Nanobody substitutions against the antirestriction protein ArdA

An aspartate, set on a strand between a histidine and a tyrosine, lends its negative charge to the site studied here. The target is ArdA, an antirestriction protein from Bacillota, and the binder is a nanobody (VHH).

Target sequence: MRIYIANIGKYNEGELVGAWFTPPVDYDEMTERIGLNDRYEEYAIHDYELPFEIDEYTPIEEVNRLCAIVEDLPEDIQDELSELLCCFSSIEDIRVIKRNPINKVKNG

Starting nanobody: QLQLVESGGGLVQAGGSMRLSCAASGSRFSSNVGWHRQAPGKQRELVAAILFRDTTYDDSVKGRFTISRDNTKNTVYLQMNSLKVEDTAVYYCARLDPATGDYYYWGQGTQVTVSS

Predicted structure:
């Protein structure tokens, strides 16, 4: 699991400045690596390799939380997570299916 | 392990249309992808790419080809309209690394043949 975090001010100036991070992402490390400061305060997620979908402005804390949930899943569930999510609305619903293995129908 | 698979190629008459698909498996991602093509005896060349919000097209296909993505299917498409014999090539998709600008996870390719 990894996310690419970009310096938006640099991107808007035509420069690709950013880095790959393995969640959990540390805010201070991110700030230093992608050059955030008082002049360049904004960042966004421009790419990712995750078993679930996120968007550009998904809070880093939320990405960290979701990745921790995935890491807590049984390994056999983790290997099939992208296919399971096509049948469920969220990662939290997968926790419910493990406790009720016969219930595969999406009921958010 | 992420895998990219091209599909949708085949034989089409000049002036026709075709849609290529680049599907990913193993994990979900933002689908930052480049379509490339290689005609016999020529170097592989970039045709179209998506990088985040930006799209890029080779001048020879601009206005005729459209790159798009469907994140819910983890798939990138290349819609090819007004096809010419010169578009005959093997078409490849590869993931674009925004950190390096390099392409990786190349697919096996899909043949597109445009007959006059």
């Amino acid at each position: 699991m990894r996310i690419y975090i970009a310096n938006i001010g640099k991107y808007n100036e035509g420069e690709l400045v950013g880095a790959w991070f393995t969640p959990p992402v540390d805010y201070d490390e991110m700030t230093e690596r992608i050059g955030l400061n008082d002049r360049y305060e904004e960042y966004a997620i421009h790419d990712y390799e995750l078993p679930f979908e996120i968007d550009e402005y998904t809070p880093i804390e939320e990405v960290n939380r979701l990745c921790a949930i995935v890491e807590d899943l049984p390994e056999d569930i983790q290997d099939e997570l992208s296919e399971l999510l096509c049948c469920f609305s969220s990662i939290e619903d997968i926790r419910v299916i493990k406790r009720n293995p016969i219930n595969k129908v999406k009921n958010g | 392990q992420l895998q990219l698979v091209e599909s949708g190629g085949g034989l089409v008459q000049a002036g026709g249309s075709m849609r290529l698909s680049c599907a990913a498996s193993g994990s979900r991602f933002s689908s930052n992808v480049g379509w490339h093509r290689q005609a016999p005896g020529k170097q592989r060349e970039l045709v179209a790419a998506i990088l985040f919000r930006d799209t890029t097209y080779d001048d020879s296909v601009k206005g005729r080809f459209t790159i798009s993505r469907d994140n819910t299917k983890n798939t990138v498409y290349l819609q090819m309209n007004s096809l010419k014999v010169e578009d005959t090539a093997v078409y490849y998709c590869a993931r674009l690394d925004p950190a390096t600008g390099d392409y990786y996870y190349w697919g096996q390719g899909t043949q597109v043949t445009v007959s006059s």

All structures and binding effects here come from calculation, not experiment. Residues are numbered sequentially along each chain, not by an antibody scheme.

That aspartate is the target's Asp47. At the start, the nanobody's CDR1 loop lies along the target stretch from His46 to Glu53, CDR2 faces target Tyr11, Leu16 and Glu56, and CDR3 reaches target Tyr4, Trp20, Asp47 and Glu49. Each trial modifies the current lead, the best design so far, and its substitutions are kept only if it ranks higher.

Trial 1. What does R28Y/D97Y do to the starting nanobody? Result: Predicted affinity is far lower. In the current lead, binder Arg28 makes a backbone hydrogen bond with target Leu50 and rests against target Pro51, Phe52 and Glu53, while binder Asp97 hydrogen-bonds to target Trp20. The double tyrosine variant cannot be placed reliably, and neither substitution can be blamed alone.

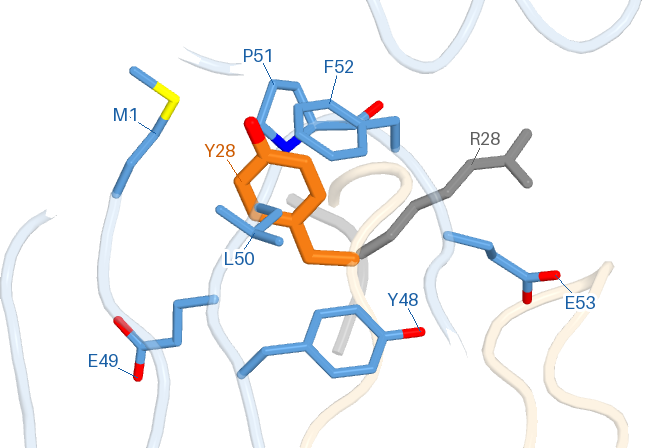
R28Y laid onto the earlier pose near target Leu50, Pro51 and Phe52, with the old side chain gray, the new one orange and target residues blue. Dashes in these pictures mark polar contacts in a single prediction; the text follows the consensus of the predictions, so the two can differ.

Trial 2. How does R95Y/L96I in CDR3 fare? Result: It ranks far lower. Binder Arg95 forms salt bridges with target Asp47 and Glu49 and hydrogen-bonds to the backbone of Tyr48 between them, whereas binder Leu96 only grazes Asp47. No dependable binding mode emerges, plausibly because tyrosine brings no positive charge to the two acids.

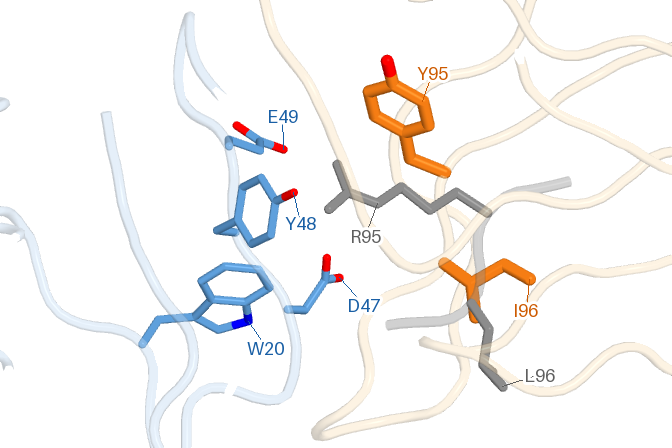
R95Y/L96I with target Trp20, Asp47, Tyr48 and Glu49.

Trial 3. What follows from V33M/L51Y/F52K? Result: The variant is predicted to bind better and becomes the current lead. Binder Phe52 lies against target Tyr11, His46 and Glu56, and the lysine replacing it forms a salt bridge with Glu56, a likely source of the gain. Binder position 51 trades packing against target Leu16 for a light touch on His46, and position 33 has no lasting contact either way.

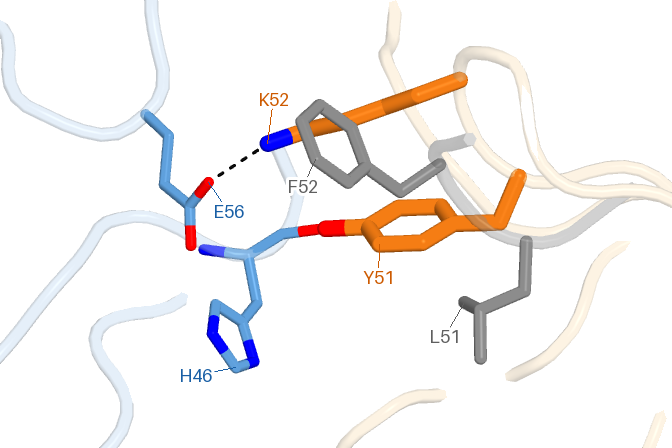
F52K and L51Y near target His46 and Glu56, with the old binder laid onto the new pose.

Trial 4. What is the effect of T100S in CDR3? Result: It underperforms badly in silico. Binder Thr100 has no persistent contact with the target, yet removing its methyl group leaves the complex without a trustworthy model. The contacts do not explain this.

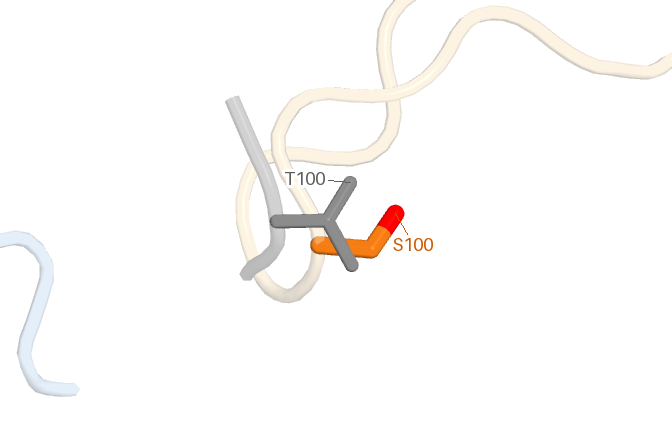
T100S, with no target residue close enough to draw.

Trial 5. How does R28F/F29V/P98F compare? Result: It is predicted to bind much worse, and its placement is uncertain. In the current lead, binder Arg28 pairs with the backbone of target Leu50, binder Phe29 brushes target Asp47 and Tyr48, and binder Pro98 nestles against target Tyr4, Trp20 and Asp47. Proline stiffens a loop and suits aromatic neighbours, but either altered loop could be responsible.

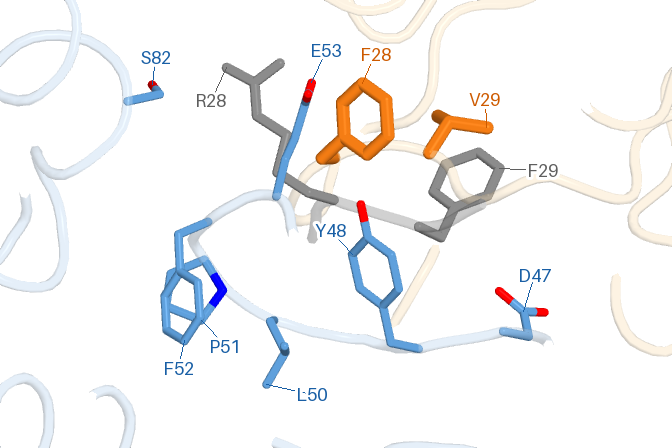
R28F and F29V laid onto the earlier pose near target Asp47, Tyr48, Leu50 and Phe52.

Trial 6. What happens when M33V restores the original valine in CDR1? Result: Predicted affinity is higher, and this becomes the current lead. Neither residue steadily touches the target, so the effect is probably indirect. Binder Asn32 regains a hydrogen bond to target Asp47 and binder Tyr105 gains one to target Glu49, although binder Pro98 leaves target Trp20. Only L51Y/F52K now differs from the start, so that pair accounts for the progress.

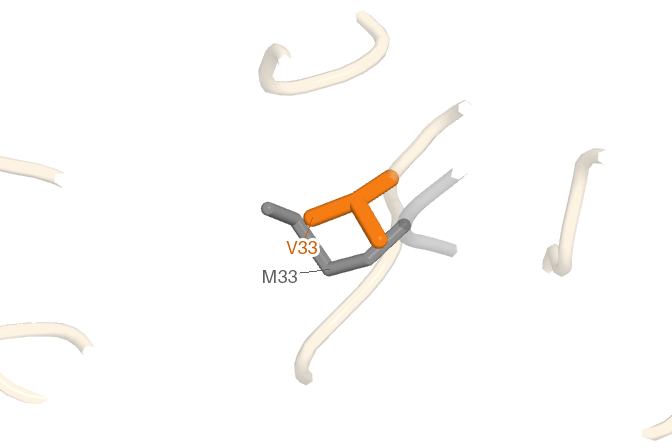
M33V, with no target residue near enough to show.

Trial 7. What does T100S do in this background? Result: It ranks far lower. Binder position 100 has no stable target contact before or after, but binder Asn32 loses its hydrogen bond to target Asp47 and binder Ser30 its packing there. The branched threonine may help shape CDR3 in a way that affects how CDR1 sits.

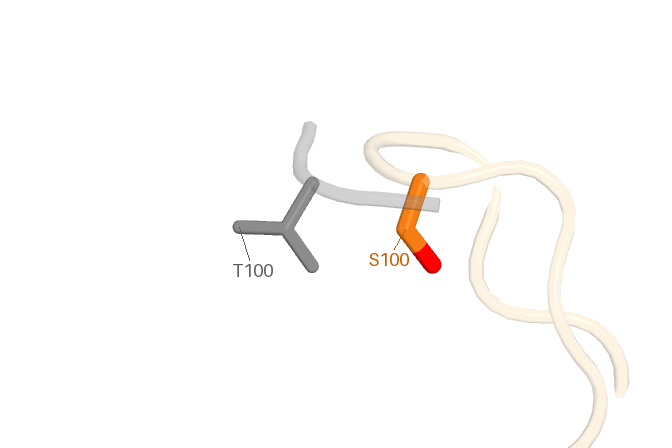
T100S, shown without target residues because none is close.

Trial 8. Where does F29Y/D54W/R95N rank? Result: Far lower than the current lead, with no convincing bound arrangement. The substitutions remove binder Asp54, which hydrogen-bonds to target Tyr11, and binder Arg95, which bridges target Asp47 and Glu49. Binder Phe29 makes only glancing contact. The lost positive charge is a reasonable suspect, though it is not tested alone.

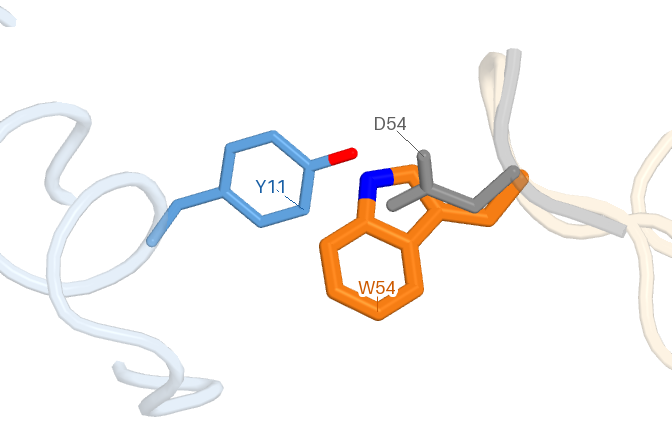
D54W laid onto the earlier pose beside target Tyr11.

Trial 9. How does G26N in CDR1 fare? Result: It is predicted to bind worse. Glycine and asparagine both just skim target Ser82, while nearby binder Arg28 loses its packing against target Tyr48. Glycine's backbone freedom may help this loop settle.

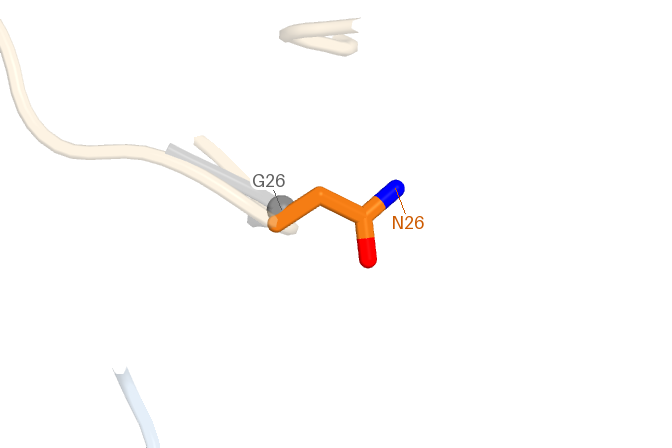
G26N, with no target residue within drawing range.

Trial 10. What comes of K52N/D54F/R95N? Result: Predicted affinity is much lower, and no reliable complex is found. Binder Lys52 and Arg95 supply the current lead's salt bridges, and binder Asp54 its hydrogen bond to target Tyr11. Neutral replacements presumably suit this acidic surface poorly, although their separate costs are unknown.

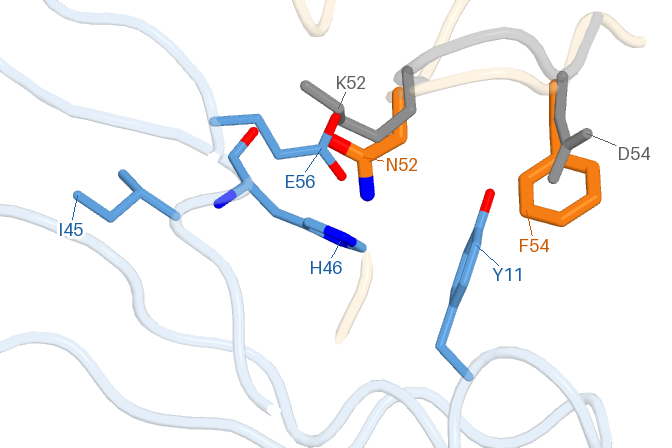
K52N and D54F laid onto the earlier pose near target Tyr11, His46 and Glu56.

Trial 11. What does S30I in CDR1 change? Result: The variant underperforms in silico. Binder Ser30 hydrogen-bonds with target His46 and Asp47 and fits against Asp47 and Tyr48, whereas isoleucine keeps no steady contact. Binder Arg28 also loses its backbone bond to target Leu50, suggesting that the larger, nonpolar side chain displaces the loop.

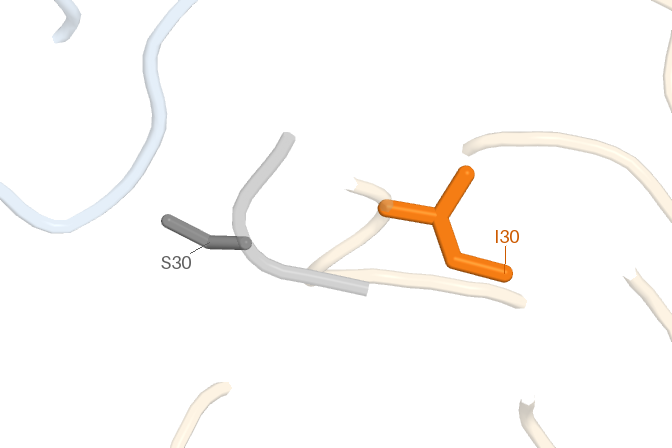
S30I, with the old binder laid onto the new pose and no target residue close enough to draw.

Trial 12. How does S31G/Y51V compare? Result: It outperforms the current lead in silico and replaces it. Binder Val51 gives up the tyrosine's contacts with target Tyr11, Leu16 and His46, and binder position 31 remains without a steady partner. CDR1 exchanges some contacts for others: Asn32 loses its bond to target Asp47, Ser30 gains one, Phe29 bonds through its backbone to target Tyr48, and Arg28 meets target Ser82. Glycine may let the loop reseat, but neither substitution is isolated.

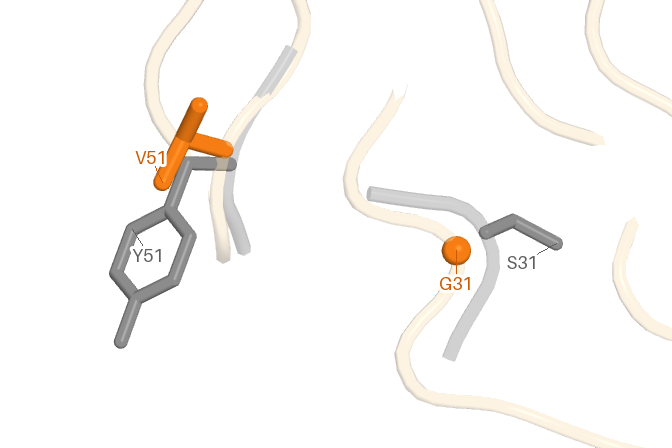
S31G/Y51V, with the old binder laid onto the new pose and no target residue near enough to show.

Trial 13. What does S30I do next to the new glycine? Result: It is predicted to bind far worse. Binder Ser30 now holds target Asp47 through both backbone and side chain, and the isoleucine variant has no credible docked position. A small hydroxyl-bearing residue appears to suit this carboxylate much better than a bulky hydrocarbon.

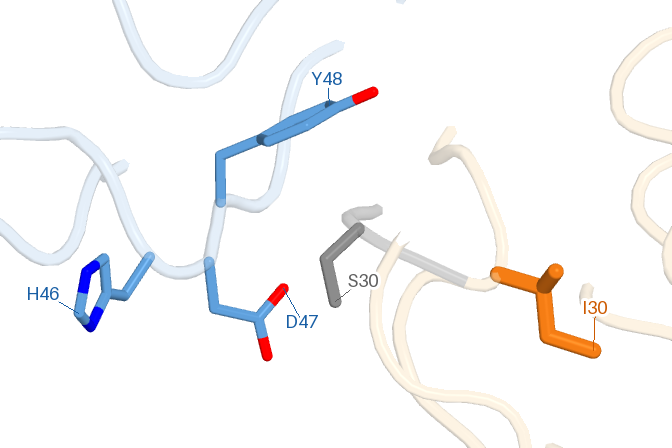
S30I laid onto the earlier pose near target His46, Asp47 and Tyr48.

Trial 14. What is the effect of G31V/K52F/T100S? Result: The design ranks much lower. Binder Val31 gains packing against target Asp47 and Tyr48, but the nanobody shifts, and its Ser27 and Arg28 lose their hydrogen bonds to target Leu50. Binder Phe52 still touches target His46 and Glu56 but cannot form a salt bridge. T100S, costly in earlier trials, loses a faint contact with target Leu16. All three may contribute.

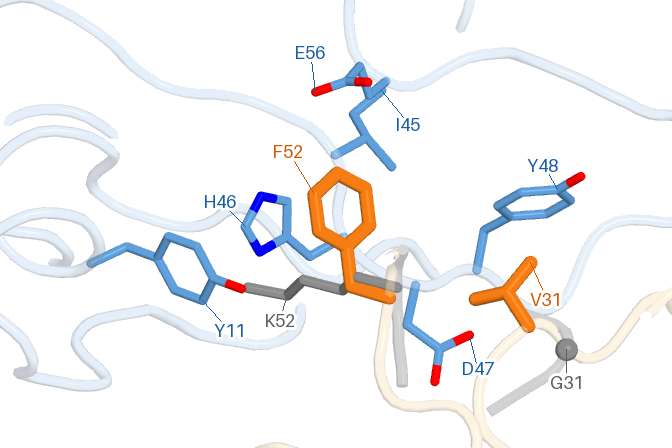
K52F and G31V near target His46, Asp47, Tyr48 and Glu56, with the old binder laid onto the new pose.

Trial 15. How does R28E/S30F fare? Result: Predicted affinity is far lower, and the bound geometry is unresolved. In the current lead, binder Arg28 engages target Leu50, Phe52 and Ser82, and binder Ser30 bonds to target Asp47. An added negative charge near an acidic surface and a large ring in place of a hydroxyl could each be harmful.

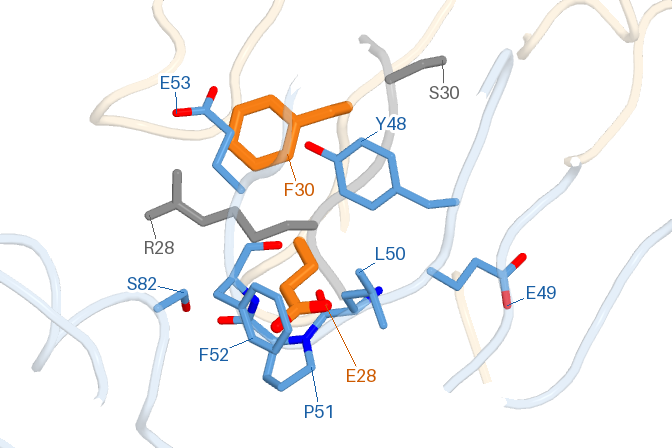
R28E/S30F laid onto the earlier pose near target Tyr48, Leu50, Phe52, Glu53 and Ser82.

Trial 16. What follows from S27Y/S30T/K52E? Result: It underperforms by a wide margin in silico. Binder Thr30 preserves serine's bonds to target Asp47, and binder Tyr27 bonds to the backbone of target Met1 instead of Leu50. Binder Glu52 puts a negative charge beside target Glu56 where lysine makes a salt bridge, so repulsion is the likeliest cause.

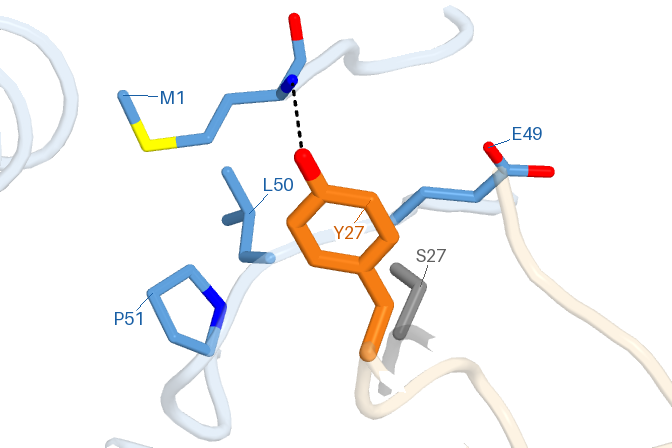
S27Y with target Met1, Glu49, Leu50 and Pro51.

Trial 17. Where does S30A/N32Q/R95I stand? Result: It ranks far lower and cannot be positioned with confidence. Binder Asn32 only grazes target His46, but the hydroxyl of binder Ser30 and the charge of binder Arg95 both engage target Asp47. Nonpolar replacements probably leave that acid poorly partnered.

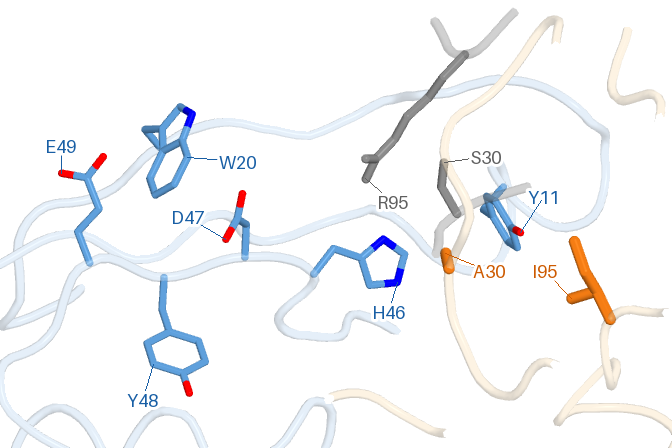
S30A and R95I with target Trp20, His46, Asp47, Tyr48 and Glu49.

Trial 18. What does R28Y/R95E/T100V do? Result: The variant is predicted to bind much worse, with no well-defined complex. Glutamate at binder position 95 would face target Asp47 and Glu49, likely turning attraction into repulsion. Losing binder Arg28, which rests on target Phe52 and Ser82, or binder Thr100, which skims target Leu16, may add to the cost.

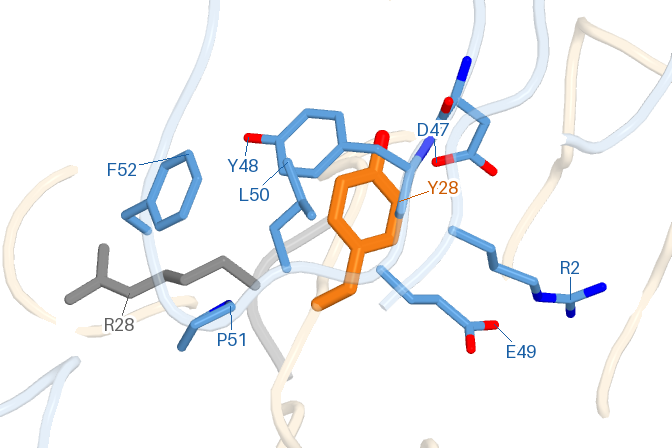
R28Y laid onto the earlier pose near target Glu49, Leu50, Pro51 and Phe52.

Trial 19. How does S27Y/F29T compare? Result: Predicted affinity is lower. Binder Thr29 keeps the backbone bond to target Tyr48. Binder Tyr27 spreads over target Met1, Glu49, Leu50 and Pro51, moving serine's hydrogen bond from Leu50 to Met1. Framework residue Asn71 loses its bond to target Glu53, as in trial 16, so the wider packing may come at the expense of fit elsewhere.

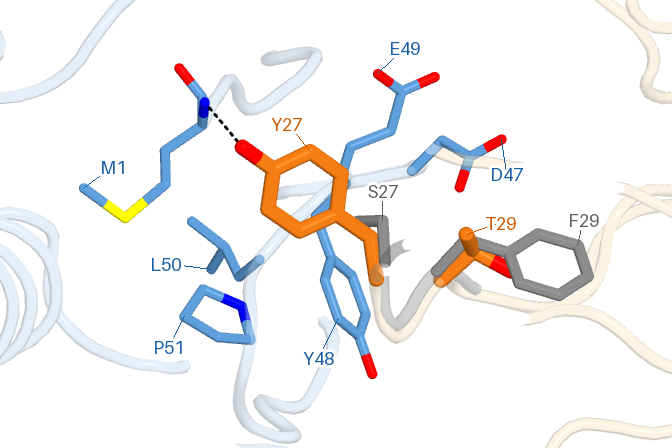
S27Y/F29T with target Met1, Tyr48, Glu49, Leu50 and Pro51.

Which design ranks highest overall? It is the one from trial 12, which carries S31G/L51V/F52K relative to the starting nanobody, ranks far above it and has a confidently predicted interface.

Final nanobody: QLQLVESGGGLVQAGGSMRLSCAASGSRFSGNVGWHRQAPGKQRELVAAIVKRDTTYDDSVKGRFTISRDNTKNTVYLQMNSLKVEDTAVYYCARLDPATGDYYYWGQGTQVTVSS

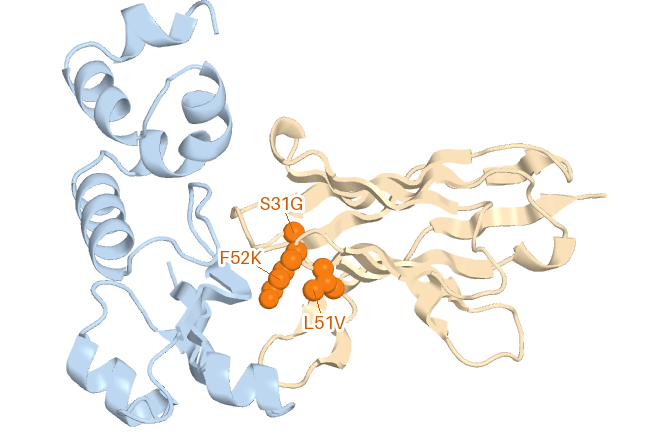
The whole final complex, with the target pale blue, the binder pale orange and the side chains that differ from the start as orange spheres.

What does this target want from a binder? The predictions favor positive side chains opposite its acids: binder Arg95 at target Asp47 and Glu49, and binder Lys52 at target Glu56, although neither position is ever changed alone. They also favor a CDR1 that hydrogen-bonds closely along the target, with binder Ser27 and Arg28 at target Leu50, the backbone of binder Phe29 at target Tyr48, and a small, polar Ser30 at target Asp47. Binder Pro98 covers target Tyr4 and Trp20, with Ala99 alongside, and framework Asn71 reaches target Glu53.

Binder positions with little direct contact matter too, perhaps through loop shape. The predictions prefer Gly26, Val33 and especially Thr100, as well as Gly31 and Val51 taken together. They disfavor bulky nonpolar residues at binder position 30, serine at 100, and combinations that remove or reverse the positive charge at 28, 52 or 95.